# Variants of a nanobody against Lsr2

The surface this nanobody covers on its target, the Lsr2 protein from Micromonosporaceae, begins with a hydrophobic helix near the N terminus and a proline-rich loop. It continues across two further helices, where aromatic side chains sit among charged ones. All structures and effects on binding described here are computed, and none has been tested experimentally.

Target sequence: MDSIDDILGDIPLPPYVTAEDVTFAIKAILVHAAEQWPDGPRCRNDRAPHPCRLHRWGRRILDQRGLTERQIHAMIAEQEAPRP

Starting nanobody: QVQLVESGGGLVQAGGSLRLSCAASGRTYRIIPAGWFRRAPGKEREFVATINWYDGKTFYTDSVKGRFTISRDHAKNTVSLQMNSLRPEDTAVYYCAAAAIVMTADSVSTIAYWGQGTRVTVSA

Predicted complex (target, then binder):
């Protein structure tokens, strides 16, 4: 497959991270979370070996914003608690 | 919606030069005009050149190294391909490609967008 995604590899990071970037990054981490398979963890969304490209992009965005693992986990918990 | 508009193709003699341009427009998260591909008659589409939108790092297929230069213009949201020392084997339809990150309620993914192509013909 000769898609632009295949050629680019990892998705490039912007020079600065916005709040919108953080929102997308949290969603990417949640949607592309690990799922256990007999041959190791795979991305639940695209079945690639975990972490997949979008999960890695999401983590790098949050790292560039300076968020800690605790902060990331707290933000994930907030997103997974839908508002009725 | 996203639109990619290529321009700059045409007929040129071997040894000549052309400059292709690709403008991206539309509303989506982080649309990144990223590169050029080409399809010669009877062949599959092949990679030509790509540029990282943010840091400017470039990659070229071997057959065009030293002859083609990809560049970006942040103000115009465009990617260009300067093609020098053209050869008859460079004859192809040239396609601009861009990537975007798309979020829906349930997912986030990447989508590739392709232009309609601009024809380059290099005569002997």
């Amino acid at each position: 497959m000769d898609s632009i995604d295949d050629i680019l590899g990892d998705i490039p990071l912007p020079p600065y991270v916005t709040a919108e970037d953080v929102t997308f990054a949290i969603k990417a981490i949640l949607v592309h979370a690990a799922e256990q398979w007999p041959d190791g963890p795979r991305c639940r969304n695209d079945r690639a070996p975990h972490p997949c490209r979008l999960h890695r992009w999401g983590r790098r965005i949050l790292d560039q914003r300076g968020l800690t693992e605790r902060q990331i986990h707290a933000m994930i918990a907030e997103q997974e608690a839908p508002r009725p | 919606q996203v639109q990619l508009v290529e321009s700059g193709g045409g007929l040129v003699q071997a040894g000549g030069s052309l400059r292709l341009s690709c403008a991206a427009s539309g509303r989506t998260y982080r649309i990144i005009p990223a590169g050029w591909f080409r399809r010669a008659p009877g062949k599959e589409r092949e990679f030509v050149a790509t540029i990282n939108w943010y840091d400017g790092k470039t990659f070229y297929t071997d057959s065009v190294k030293g002859r083609f230069t990809i560049s970006r213009d942040h103000a115009k949201n465009t990617v260009s391909l300067q093609m020098n020392s053209l050869r008859p084997e460079d004859t192809a339809v040239y396609y601009c490609a861009a990537a975007a990150i798309v979020m829906t309620a349930d997912s986030v993914s990447t989508i590739a967008y392709w232009g309609q192509g601009t024809r380059v013909t290099v005569s002997a």

At the start, the binder's framework residues F37 and F47 cover the target's first helix, around I4 and I7, while CDR2 follows the target loop from P12 to P15. CDR1 meets target D21 and F24, and CDR3 reaches across target F24, K27, L54 and W57. Each variant is built on the best design so far, called the baseline. Residues belong to the binder unless marked as the target's.

1. With A99E in CDR3, the nanobody is predicted to bind the target more readily. The alanine only grazes target I4, whereas the glutamate reaches target R53 and forms a salt bridge. That pairing seems to outweigh both the nearby negative charge of target D5 and the loss of contact between A34 and target I4. A99E enters the baseline.

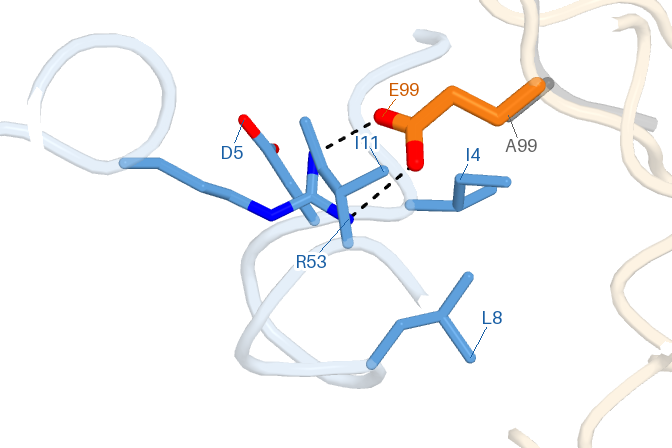
A99E beside target I4, D5 and R53, with the old side chain in gray, the new one in orange and target residues in blue. These views use one predicted model apiece and draw its polar contacts as dashes; a bond that most other predictions lack is treated as absent in the text.

2. If R30H and A34G are made in CDR1, binding is likely to be poorer. R30 lies against target P14 and forms a salt bridge with target D21; histidine settles against target E20 and F24 and offers D21 only a hydrogen bond. Glycine gives up the alanine's contact with target L8, and Y29 comes off target W57. Either the lost charge pair or the thinner packing could be responsible, and neither change is kept.

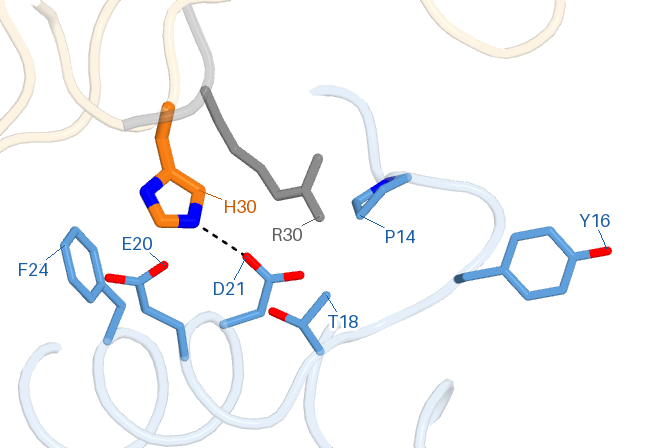
R30H with target P14, E20, D21 and F24.

3. The variant carrying T50L and N52Y in CDR2 has weaker predicted binding than the baseline. Both larger side chains touch more: position 50 adds target I4 and I7 to L8, and position 52 adds target L8 to P12. Elsewhere, I32 and P33 gain contacts, but Y54 loses target L13, I101 loses target L54 and A112 loses target I4. The added bulk may be shifting how the binder sits. The baseline stands.

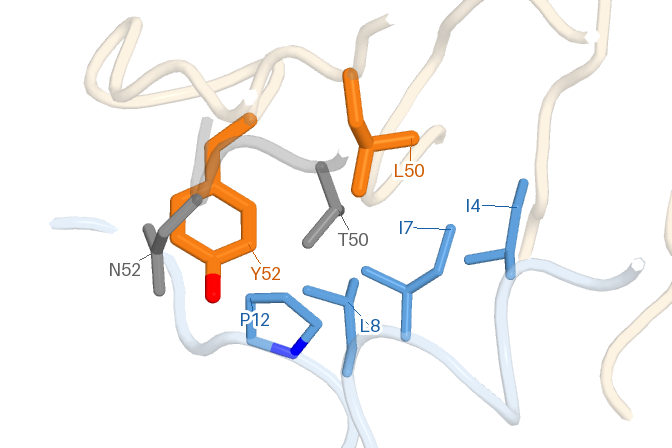
T50L and N52Y with target I4, I7, L8 and P12.

4. If R30Y in CDR1 and D106E in CDR3 go ahead, the baseline is expected to remain the better binder by far. The variant cannot be placed reliably on the target, so there are no new contacts to read. D106 only brushes target K27 and V31, which makes removal of the salt bridge from R30 to target D21 the likelier cause, although the two changes are not separated. Both are dropped.

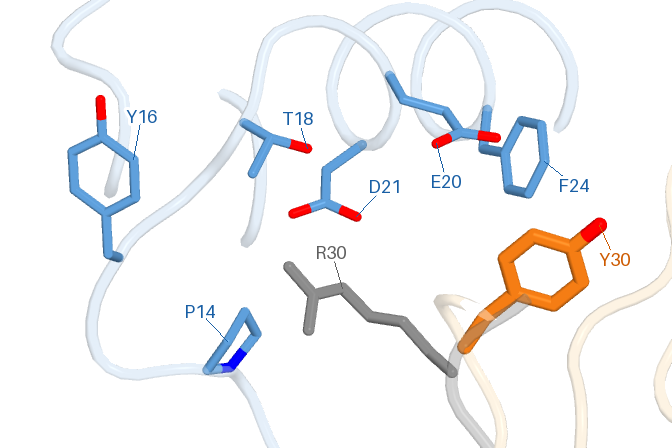
The site of R30Y, with target P14, E20, D21 and F24.

5. Introducing Y54F in CDR2 and I101V in CDR3 is predicted to weaken binding. Phenylalanine covers the same target stretch as tyrosine, P12 to P15. The shorter valine keeps target I11 and W57 but no longer reaches target F24 or L54, and Y29 also loses target W57. The visible loss centers on position 101, though the missing hydroxyl at 54 could matter too. The baseline is unchanged.

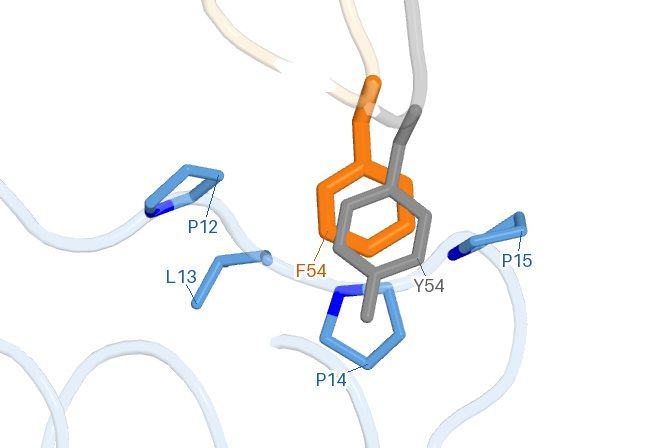
Y54F along target P12, L13, P14 and P15.

6. With T50V in CDR2 and A112V in CDR3, the modeled nanobody binds more readily. Valine is about the size of threonine but has a methyl in place of the hydroxyl, and V50 touches target I7 as well as L8. That plausibly suits this greasy helix without the bulk of the earlier leucine. Position 112 has lighter contact with target I4 than before, and I101 loses target L54, so the contacts point toward V50 without proving it responsible. Both changes are carried forward.

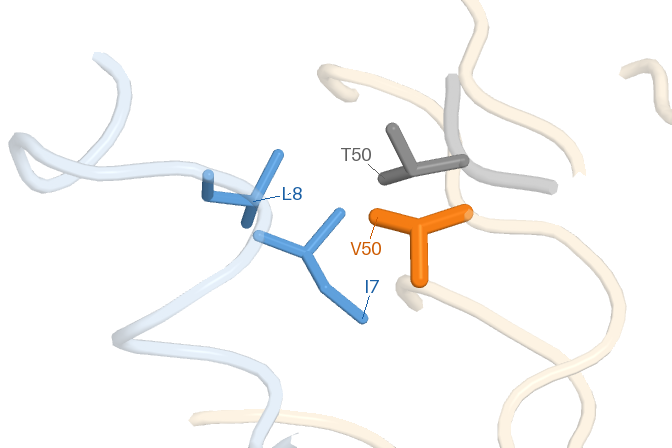
T50V beside target I7 and L8.

7. If Y29F in CDR1 and N52I in CDR2 are made, binding is likely to be poorer. Y29 rests on target E20, D21, F24 and W57 and hydrogen-bonds to D21, but the phenylalanine here holds no stable contact. I52 adds target L8 to P12, while V50 loses that leucine and Y54 that proline. Isoleucine may be displacing its neighbors, and a new salt bridge from R30 to target E20 apparently does not compensate. Neither change is retained.

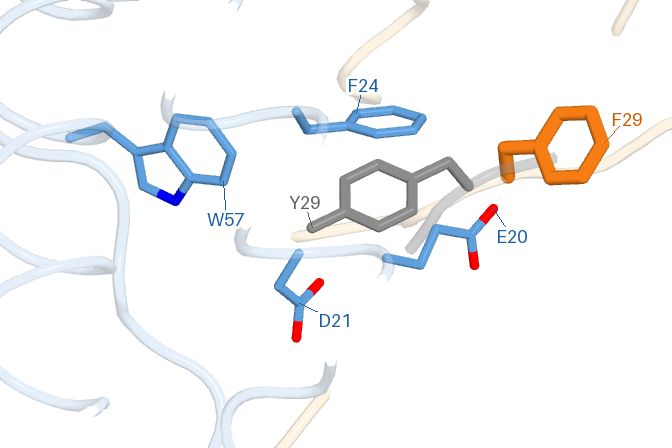
Y29F with target E20, D21, F24 and W57.

8. For the variant pairing Y29F with T110S in CDR3, predicted binding is on par with the baseline. This time F29 keeps all the tyrosine's packing and lacks only its hydrogen bond, suggesting that the ring's disengagement in variant 7 depended on N52I. Position 110 trades packing against target L54 for a hydrogen bond to target R53. These exchanges may be minor or may cancel, and the baseline stays.

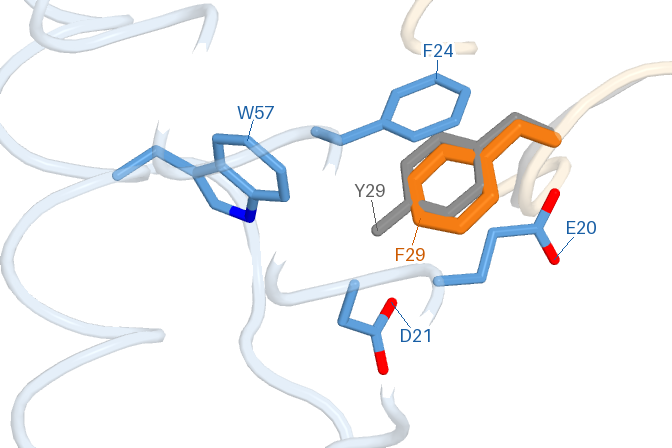
Y29F among target E20, D21, F24 and W57.

9. Should A97D and S107Y go into CDR3, the baseline is expected to be much the better binder. Both original residues are small and only skim the target, A97 near target I4 and S107 near target K27, V31 and N45. No dependable arrangement of the complex emerges. A charge in a usually inward-facing position or a large ring at the rim could each be disruptive, but the contacts cannot decide. Both changes are discarded.

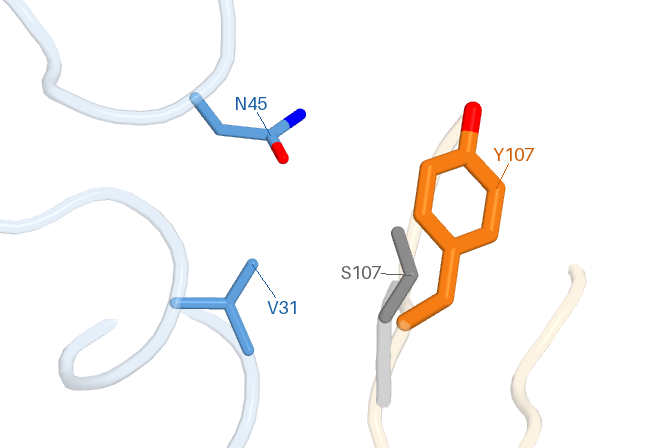
The site of S107Y, with target V31 and N45.

10. Introducing E99R and M103V into CDR3 is predicted to improve binding. Arginine forfeits the salt bridge and brings a like charge near target R53, but it lies along target L8 and I11 and hydrogen-bonds to the backbone of target G9. V103 keeps target F24 and releases target K27, which gains a backbone hydrogen bond with T104. The benefit could come from the arginine's reach or from a better-seated loop around the valine. Both join the baseline.

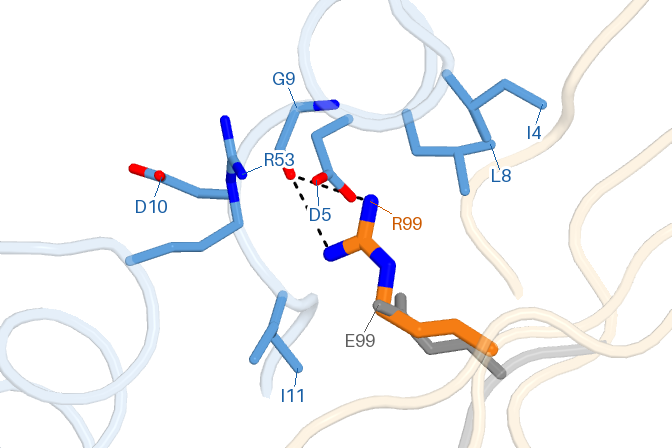
E99R with target L8, G9, I11 and R53.

11. With I101V alone, the nanobody is predicted to bind less readily. In this baseline the isoleucine rests on target W57; valine keeps that contact and adds target I11, while R30 regains target P14. The contacts therefore do not explain the decline. Together with variant 5, it suggests that isoleucine's extra carbon fills this hydrophobic site better. I101 stays.

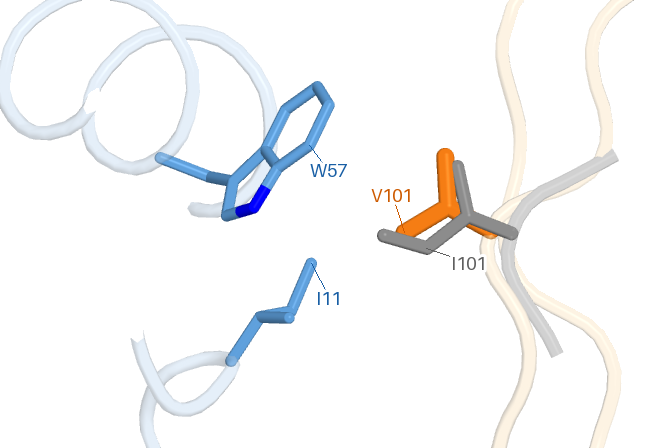
I101V beside target I11 and W57.

12. If I32L in CDR1 and R99E in CDR3 are made, binding is likely to be better. Position 99 gives up the arginine's contacts, recovers the salt bridge to target R53 and touches target I4. L32 only grazes target I11 and P12, where isoleucine pressed on the proline, and N52 regains its contact with that proline. The effects cannot be separated, but the result hints that the gain in variant 10 did not require arginine. Both changes are adopted.

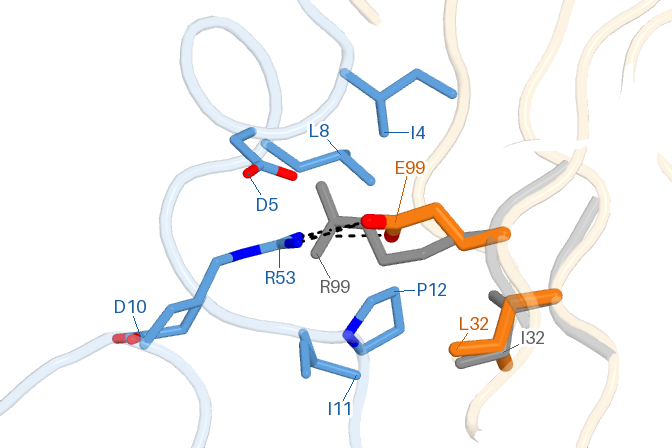
R99E and I32L with target I4, D5, I11, P12 and R53.

13. The variant with Y29F alone has computed binding on par with the baseline. The ring still lies against target E20, D21, F24 and W57, and only the hydrogen bond to target D21 disappears. The hydroxyl seems to add little here, perhaps because R30 already pairs with that aspartate. The baseline keeps tyrosine.

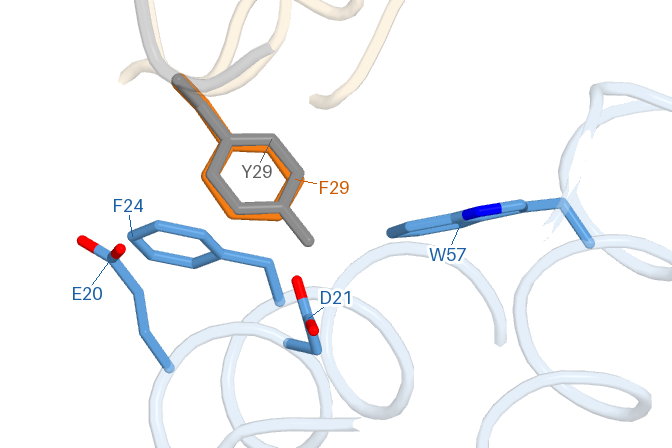
Y29F and the surrounding target residues E20, D21, F24 and W57.

14. If F59S in CDR2 and V112T in CDR3 go ahead, the variant is expected to match the baseline as a binder. Serine abandons the phenylalanine's packing against target I7 and L8, and threonine makes only glancing contact with target I4, where valine sat more firmly. The contacts do not show why this is tolerated; possibly other residues cover that helix well enough. Neither change is carried forward.

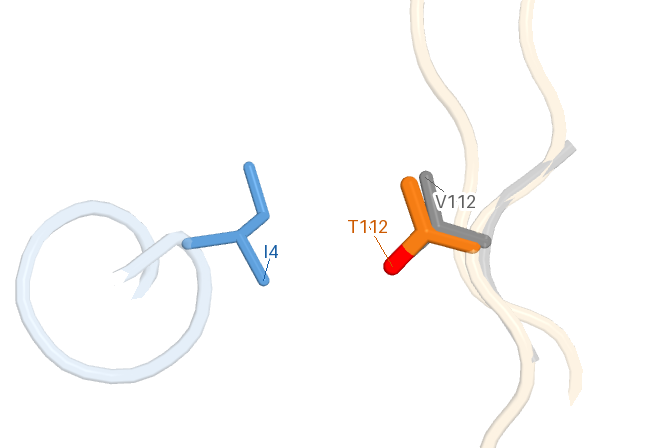
V112T beside target I4.

15. Introducing N52V in CDR2 and T110K in CDR3 is predicted to weaken binding. Valine touches target P12 just as asparagine does. Lysine preserves the contact with target L54 and gains a salt bridge to target D5, but also places its positive charge near target R53. Repulsion there may outweigh the new pair, or position 52 may prefer its small polar side chain. The baseline holds.

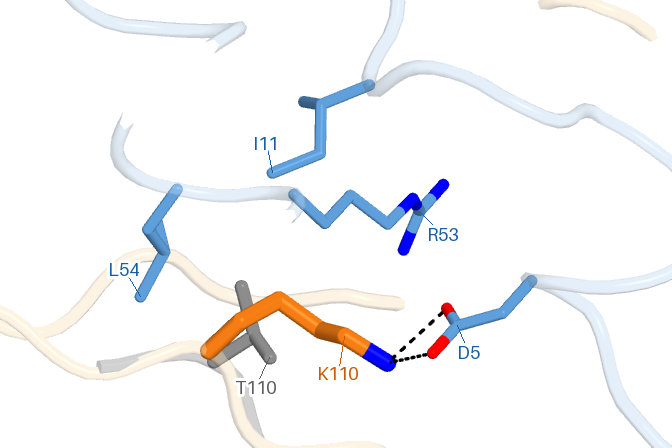
T110K with target D5, R53 and L54.

16. With Y29F and Y54F together, the nanobody is predicted to bind far less readily. Both rings keep their packing partners, and the only visible loss, the hydrogen bond to target D21, does not account for so large a drop. Since Y29F alone is neutral on this same baseline, the cost probably comes from losing the Y54 hydroxyl, or from losing both hydroxyls at once. Both tyrosines stay.

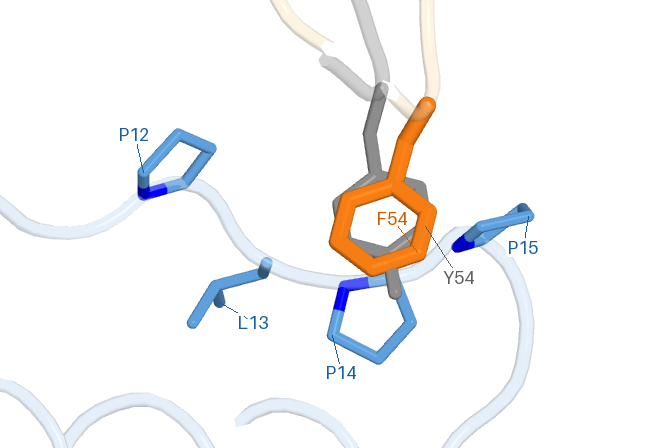
Y54F against the target loop from P12 to P15.

17. If Y29S in CDR1 and S107G in CDR3 are made, binding is likely to be far poorer. S29 has no lasting contact where the tyrosine spanned target E20, D21, F24 and W57, although R30 picks up a salt bridge to target E20. Glycine skims target K27 and V31 much as S107 does. Loss of the aromatic ring is the likelier cause, though a more flexible CDR3 could contribute. Neither change is kept.

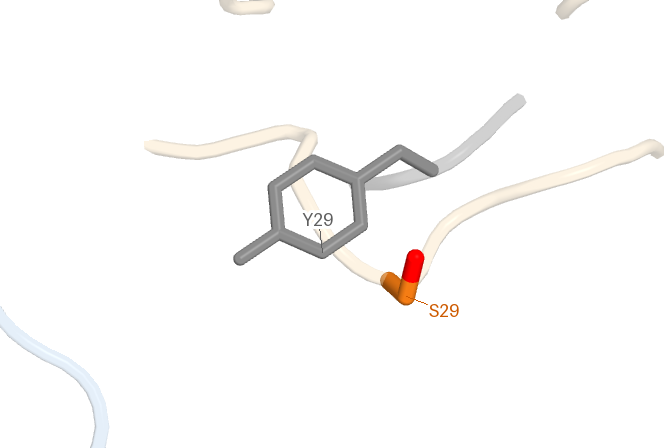
Y29S, with the old binder laid onto the new pose and no target residue close enough to be drawn.

The best design overall is variant 12, which differs from the start by I32L, T50V, A99E, M103V and A112V. Its predicted binding is far better than that of the starting nanobody, and its interface is modeled with confidence.

Final nanobody: QVQLVESGGGLVQAGGSLRLSCAASGRTYRILPAGWFRRAPGKEREFVAVINWYDGKTFYTDSVKGRFTISRDHAKNTVSLQMNSLRPEDTAVYYCAAEAIVVTADSVSTIVYWGQGTRVTVSA

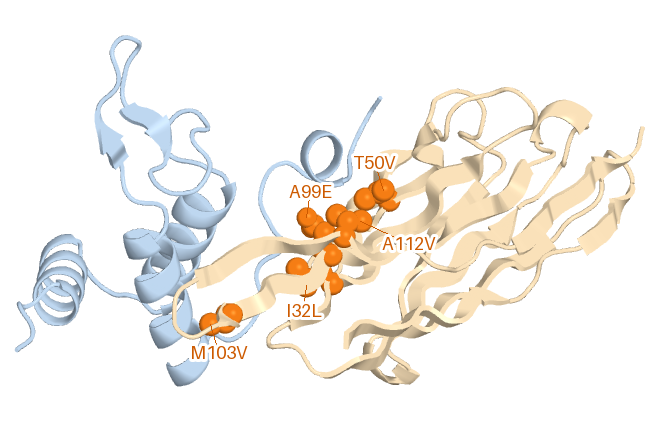
The whole final complex, with the target in pale blue, the binder in pale orange and the side chains that differ from the start as orange spheres.

Against this target, the predictions favor closely fitted hydrophobic packing supported by well-placed salt bridges. The target's I4, I7 and L8 take a nonpolar cover from A34, F37, F47 and V50, with F59 and V112 apparently more dispensable. Around target F24 and W57, the preferred set is an aromatic ring at 29, isoleucine at 101 and, less certainly, valine at 103. The target's proline loop is best served by N52 and Y54. For charge, the best design pairs R30 with target D21 and E99 with target R53, while T104, A105 and V108 secure CDR3 through backbone hydrogen bonds to target K27 and H32.

The predictions argue most directly against shortening I101. From changes made in pairs, they also disfavor removing the ring at 29, replacing R30 or N52, taking the hydroxyl from Y54, crowding positions 50 and 52, putting lysine at 110, and combining an acid at 97 with a large ring at 107.